# Designing a nanobody against ribosomal protein uS8

The target is small ribosomal subunit protein uS8: MSLQSTDPIADLLTRIRNAAMVGKTEVRVPISKLKKVVAEQLKKNGYLADVKVEDGKPRGTLVITINEAGKNATFTELTRMSKPGRRMYVSASDIPRVKSGRGIVLVSTSKGVMTGYEAVKQRLGGEVLLKIY

The starting nanobody, numbered sequentially like the target: QVQLVETGGGSVQAGDSLTLSCAASERLSRDTIVGWYRQVPGKEREPVAALALANGDTNYADSVEGRFTISRDNAKNTMYLRMSSLKPEDTAVYYCAAVVYSYGSGITQYWGQGTQVTVSS

Computed backbone of the complex, before any changes:
């Protein structure tokens, strides 16, 4: 990793927060495998309305719908946890908890990106990517 | 604690332009999204524009897109809202906001006191 690393997950989260702040419902970013997996997990857990991929030139586009038109975003906070100069790796028992019934963390494990709840259930540790509630 | 002070409000005619300024009392971290909100008496405060300091991403409410531009002057810790083609519907108190997103932490919000913009027919 270079001394000045790009953090594509932090960039994705910033774009989602920025759009949500003004009630825009759609975010379009250059696709990457990691961005797609994270967005799909957020959709699966009810924090994004839709995630699609559009082919295009010069590159494919990840198209994220935050919420339905005329509705508010479903999250209050969207926080980047691990960062490129100081990764946050934890054992299954040390995965951070979010307020009861009010959120999730996403963890990158040896079996893929999953919620903290699922990672604990499978006794998997990993890198804590983000918190949302 | 960061203090935000809006200036530049006033009364103008429909079709005119006006630029609002928001001075921050100290340098804002790159993890900040700065924004402008507006409020008509008796209605909820509504978002107008947002600028993410980390990557320069901008977004605008549909009602102002194409007419308003959010920007900042890094050297002066000042954010701007350039409003053109003003309409009577743009009449409101305009508030500057800074929302700081820290790694591993929650959010912190700072708000200005507001500046009045009045657009006459």

Every structure and binding outcome here comes from computer prediction, not from measurement.

## CDR3 and the target's E77–K83 stretch

What happens with S102→H, where the nanobody's serine only grazes target T79? The mutant is predicted to bind better than the start and becomes the best design so far. Histidine grazes T79 just as lightly, so the contacts leave the gain unexplained.

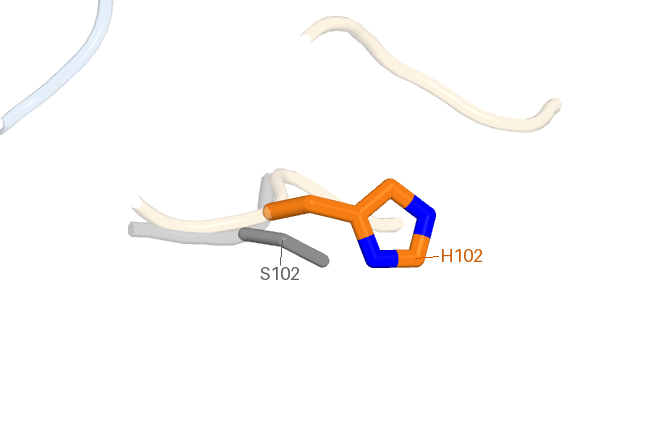
S102→H has no target residue near enough to draw; close-ups show old side chains in gray, new ones in orange and target residues in blue. Throughout, dashed lines are the polar contacts of just the one model drawn; some don't hold up in repeat predictions, and the text doesn't count them.

What about V99→T + I107→S, at CDR3 residues that brush target M21 and E77, respectively? The pair is expected to help and is kept. T99 still brushes M21, while S107 has no lasting contact. Polar side chains may suit these loosely engaged positions, but neither swap can be credited alone.

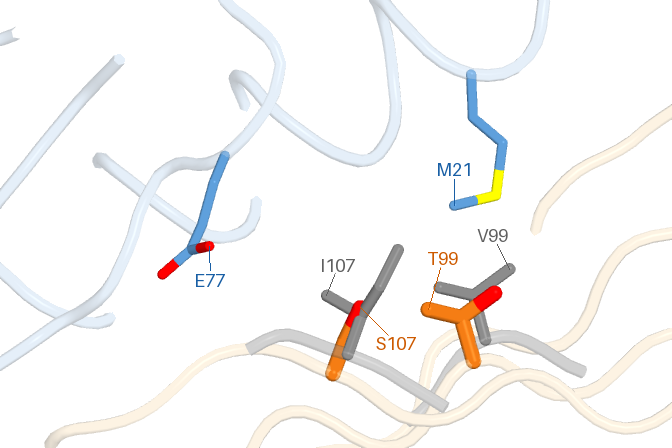
V99→T + I107→S is shown with target M21 and E77.

## CDR2, CDR3 and the target's helix

In CDR2, D57 forms a salt bridge with target R15 and hydrogen bonds with N18, while CDR3's Y101 rests against target R17. How does D57→G + Y101→D fare? It is predicted to bind far worse and is dropped. No reliable binding arrangement emerges. Glycine cannot make a salt bridge and aspartate lacks tyrosine's broad ring, so either loss could be responsible.

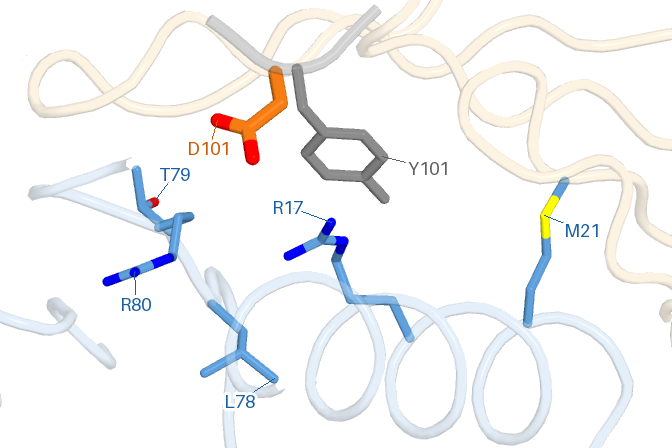
Y101→D is shown with target R17, M21, L78, T79 and R80.

CDR3's Y103 lies against target S82 and K83, and S105 has a backbone hydrogen bond to target T79. What does Y103→H + S105→V do? It is expected to hurt, so both residues stay as they were. H103 keeps the K83 contact and hydrogen-bonds to R80's backbone, but V105 only skims target T79 and Y133. The new bond may not repay the lost one and the smaller ring.

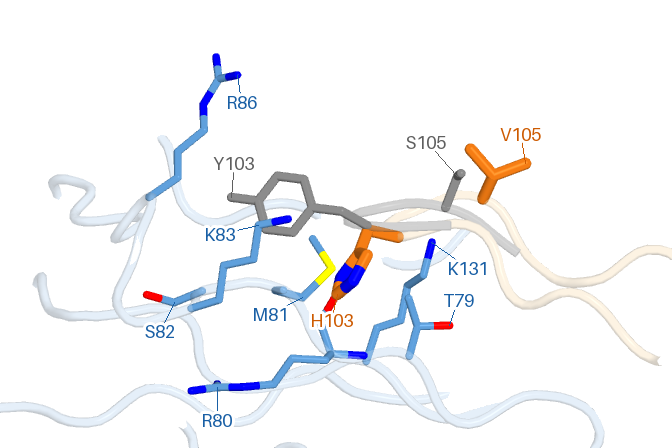
Y103→H + S105→V is shown with target T79 through K83, R86 and K131.

And Y101→G alone, removing the ring that meets target R17? Binding is predicted to be worse, and tyrosine stays. G101 makes no consistent contact. The nanobody's A52 and N55 gain contacts with target N18 and T14, but A50 leaves M21, Y103 leaves S82, and S105 loses its bond to T79. The ring probably both supports the arginine and helps position the loop.

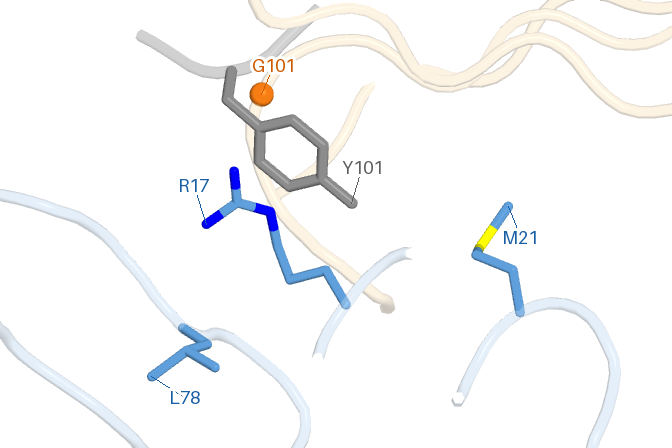
Y101→G is shown with target R17, M21 and L78.

CDR2's L51 lightly touches target N18, and CDR3's G104 now only skims target T79, R80 and M81. What follows from L51→F + G104→V? This mutant is predicted to bind better and takes over as the best design so far. F51 remains marginal, while V104 nestles against M81 and forms the backbone-to-backbone hydrogen bond with R80 that G104 had at the start. S105's bond to T79 disappears. Valine suits a greasy methionine and an extended backbone, a plausible source of the gain, though the swaps are not separated.

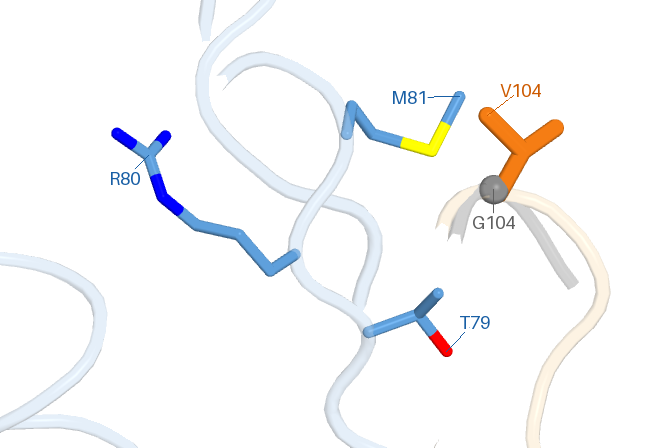
G104→V is shown with target T79, R80 and M81.

CDR1's I33 sits against target R17, N18 and M21, and Y103 leans on target K83. What is the effect of I33→Y + Y103→L? The prediction is much weaker binding, and the pair is set aside. The nanobody has no dependable placement. Tyrosine may crowd the helix, or leucine may be a poor substitute for a ring beside lysine.

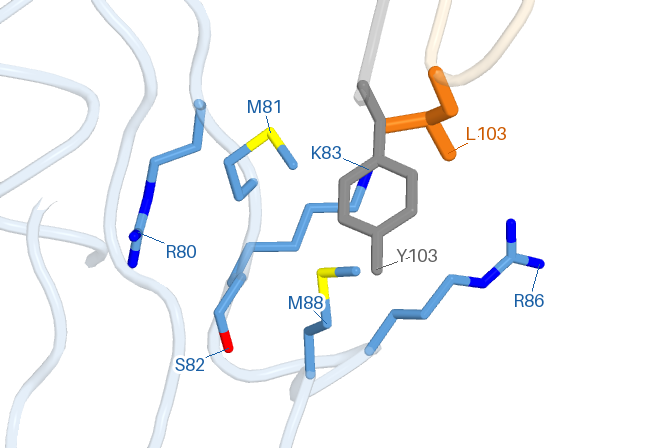
Y103→L, overlaid on the earlier design's pose, is shown with target R80 through K83, R86 and M88.

CDR2's N59 fits against target N18, A19 and K24. How does N59→F + Y101→F turn out, with the second swap trimming the hydroxyl from the ring beside target R17? It is expected to hurt badly and is not kept. The modelled complex is too uncertain to read contacts from. Position 59 takes the greater change in size and polarity, making it the likelier cause, but this mutant cannot settle that.

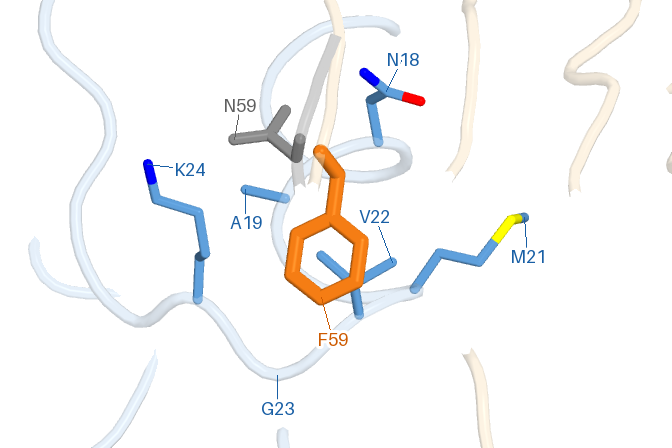
N59→F, overlaid on the earlier design's pose, is shown with target N18, A19 and M21 through K24.

What if both CDR2 residues stay small and polar, with D57→S + N59→T? The originals together engage target R15, N18, A19 and K24. Predicted binding is far worse, so both remain. No trustworthy arrangement is found. Serine gives up the charge that pairs with R15, and threonine branches close to the backbone; either might unseat the loop.

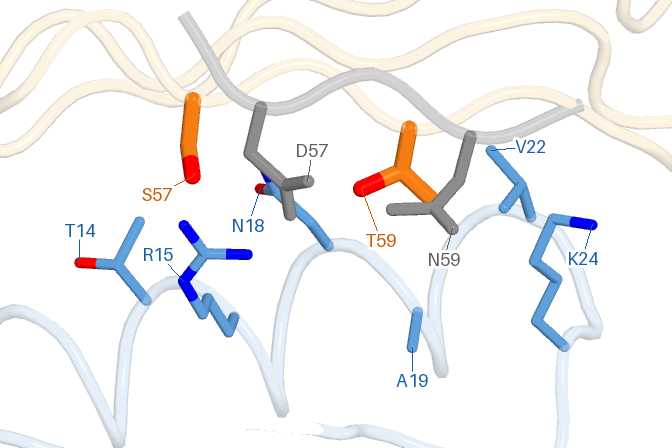
D57→S + N59→T is shown with target T14, R15, N18, A19, V22 and K24.

## Contacts around the target's E77, N18 and R17

In the best design so far, CDR3's S107 has come to hydrogen-bond with target E77. What does the longer side chain of S107→Q bring? The swap is expected to hurt, and serine stays. Glutamine lies against E77 without that bond, suggesting that the donor's exact position matters more than polarity alone.

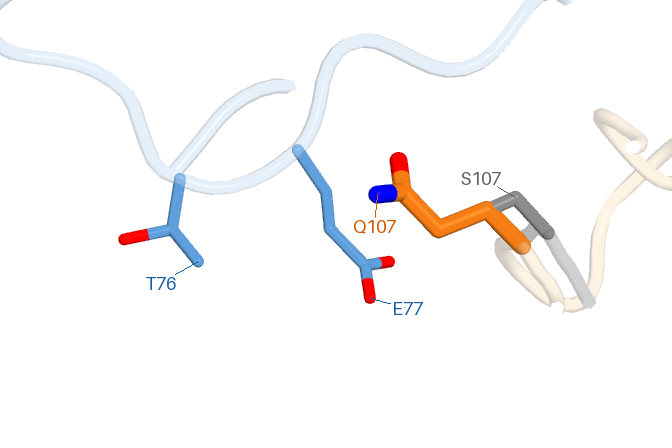
S107→Q is shown with target T76 and E77.

How does N59→T do by itself, replacing the asparagine beside target N18, A19 and K24? It is predicted to bind far worse and is discarded. T59 keeps A19 and K24 and reaches V22, but leaves N18. The nanobody's D31 gains a salt bridge with target K83, while V104 loses its backbone bond to R80. Asparagine's fit against N18 may help seat the whole nanobody. This swap could also account for the result of D57→S + N59→T, leaving D57's share unknown.

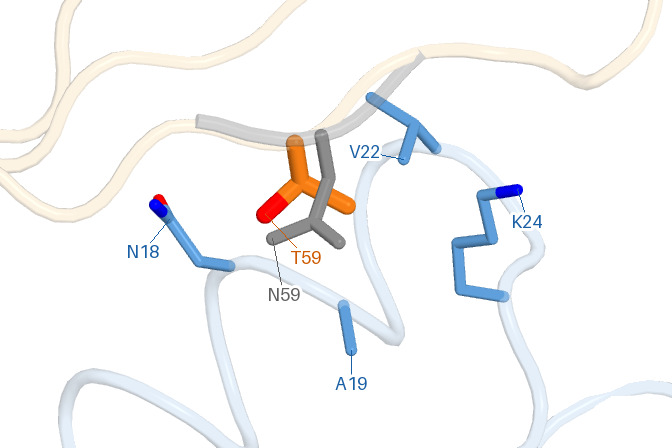
N59→T is shown with target N18, A19, V22 and K24.

What about I33→L, a change of shape at the CDR1 residue touching target R17, N18 and M21? The mutant is predicted to bind worse, so isoleucine remains. Leucine retains N18 and M21 but misses R17, although framework Y37 picks up M21. Since the two side chains are equally large and similarly greasy, the branching pattern probably matters.

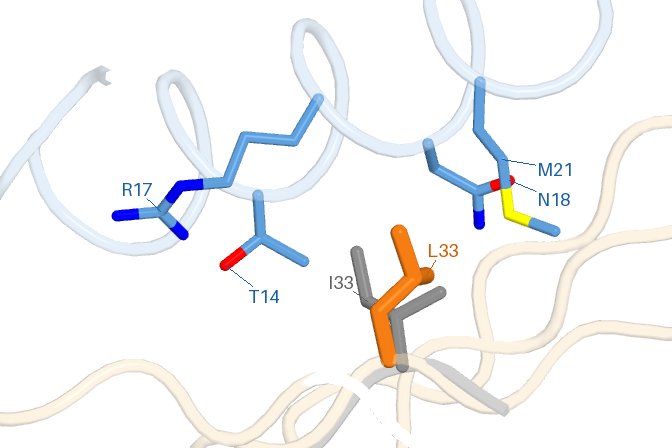
I33→L is shown with target T14, R17, N18 and M21.

And Y101→F on its own, at the ring resting on target R17? Predicted binding is about the same, and the best design so far keeps its tyrosine. F101 holds R17 and adds target M21, which T99 also meets as A50 lets go. The ring seems to matter more than its hydroxyl. That points to N59→F as the main problem in N59→F + Y101→F.

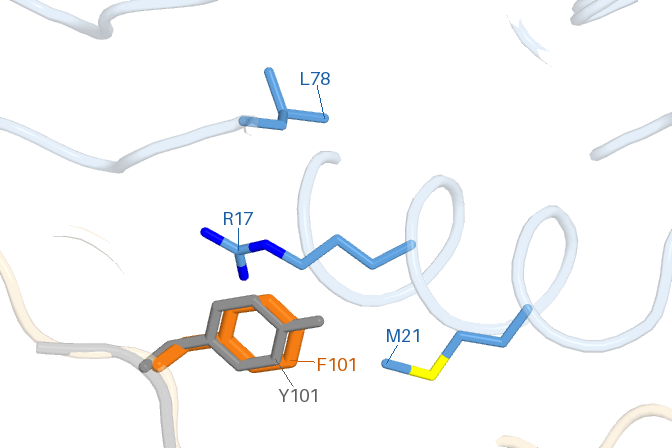
Y101→F is shown with target R17, M21 and L78.

S107→T adds a methyl group to the serine that hydrogen-bonds with target E77. What difference does it make? It is expected to hurt greatly and is dropped. Threonine touches E77 without the hydrogen bond, and V104's backbone bond to target R80 also goes. As with glutamine, extra bulk may spoil the geometry, here perhaps nudging the rest of CDR3.

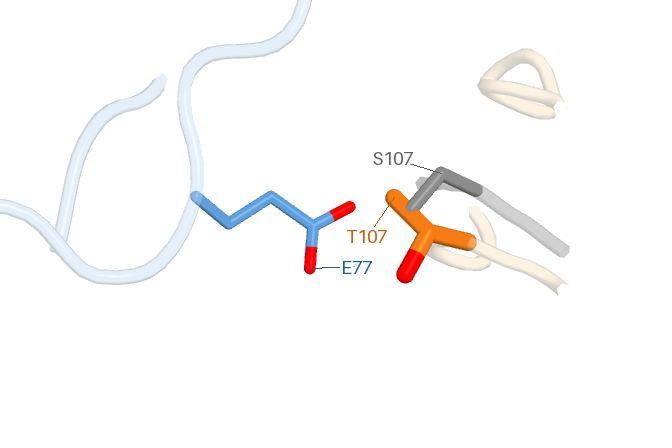
S107→T is shown with target E77.

What happens with T99→R + Y101→R, where CDR3's threonine grazes target M21 and its tyrosine rests on target R17? Much worse binding is predicted, and neither swap is kept. The nanobody shifts on the target, and R99 only brushes target T76. R101 gains a salt bridge with E77, hydrogen bonds with T79 and L78's backbone, and contact with R17 and T79, but brings its positive charge close to R17's. Framework P47 leaves M21, and V104 loses both R80 and M81. Repulsion and displacement probably outweigh the new bonds, though either arginine could contribute.

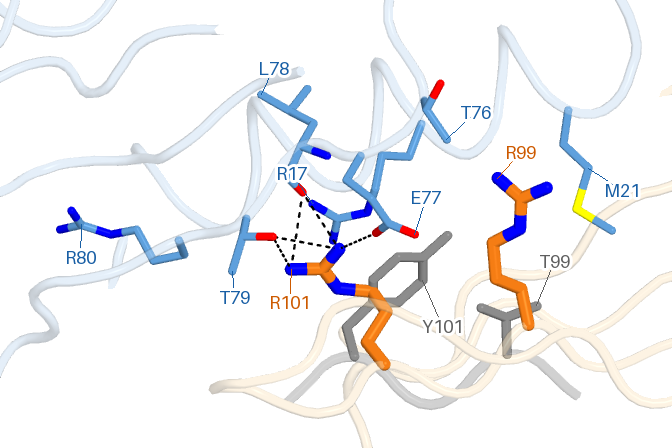
T99→R + Y101→R is shown with target R17, M21 and T76 through R80.

## What uS8 wants from a binder

The best design overall carries L51→F + V99→T + S102→H + G104→V + I107→S. It is predicted to bind far better than the start, with a confidently modelled interface.

Its sequence is: QVQLVETGGGSVQAGDSLTLSCAASERLSRDTIVGWYRQVPGKEREPVAAFALANGDTNYADSVEGRFTISRDNAKNTMYLRMSSLKPEDTAVYYCAATVYHYVSGSTQYWGQGTQVTVSS

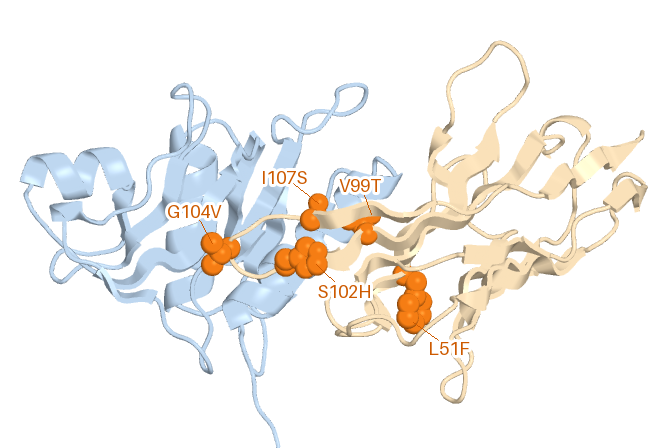
The final complex shows the target in pale blue, the nanobody in pale orange and the side chains changed from the start as orange spheres.

Along the target's helix, the predictions favor close shape matching. They prefer isoleucine to leucine at nanobody position 33, against R17, N18 and M21, and asparagine at 59, against N18, A19 and K24. Position 101 does well with an aromatic ring beside R17, either tyrosine or phenylalanine. The nanobody's P47 and A50 add nonpolar contact with M21, and N55 hydrogen-bonds to target D11, though none of these is varied. D57's negative charge suits target R15 and it also bonds with N18, but it is never swapped alone.

Along the target's E77–K83 stretch, the predictions favor a small serine at 107 for E77 and a valine at 104 that meets M81 while its backbone pairs with R80. Tyrosine at 103 against K83 is worth keeping, although its replacements, like V104's arrival, come only in paired swaps. The roles of F51, T99 and H102 remain unclear.

The predictions argue against removing the ring at 101, placing positive charge beside target R17, reshaping 59 or enlarging the serine at 107. Even a new salt bridge may be a poor trade when established contacts give way.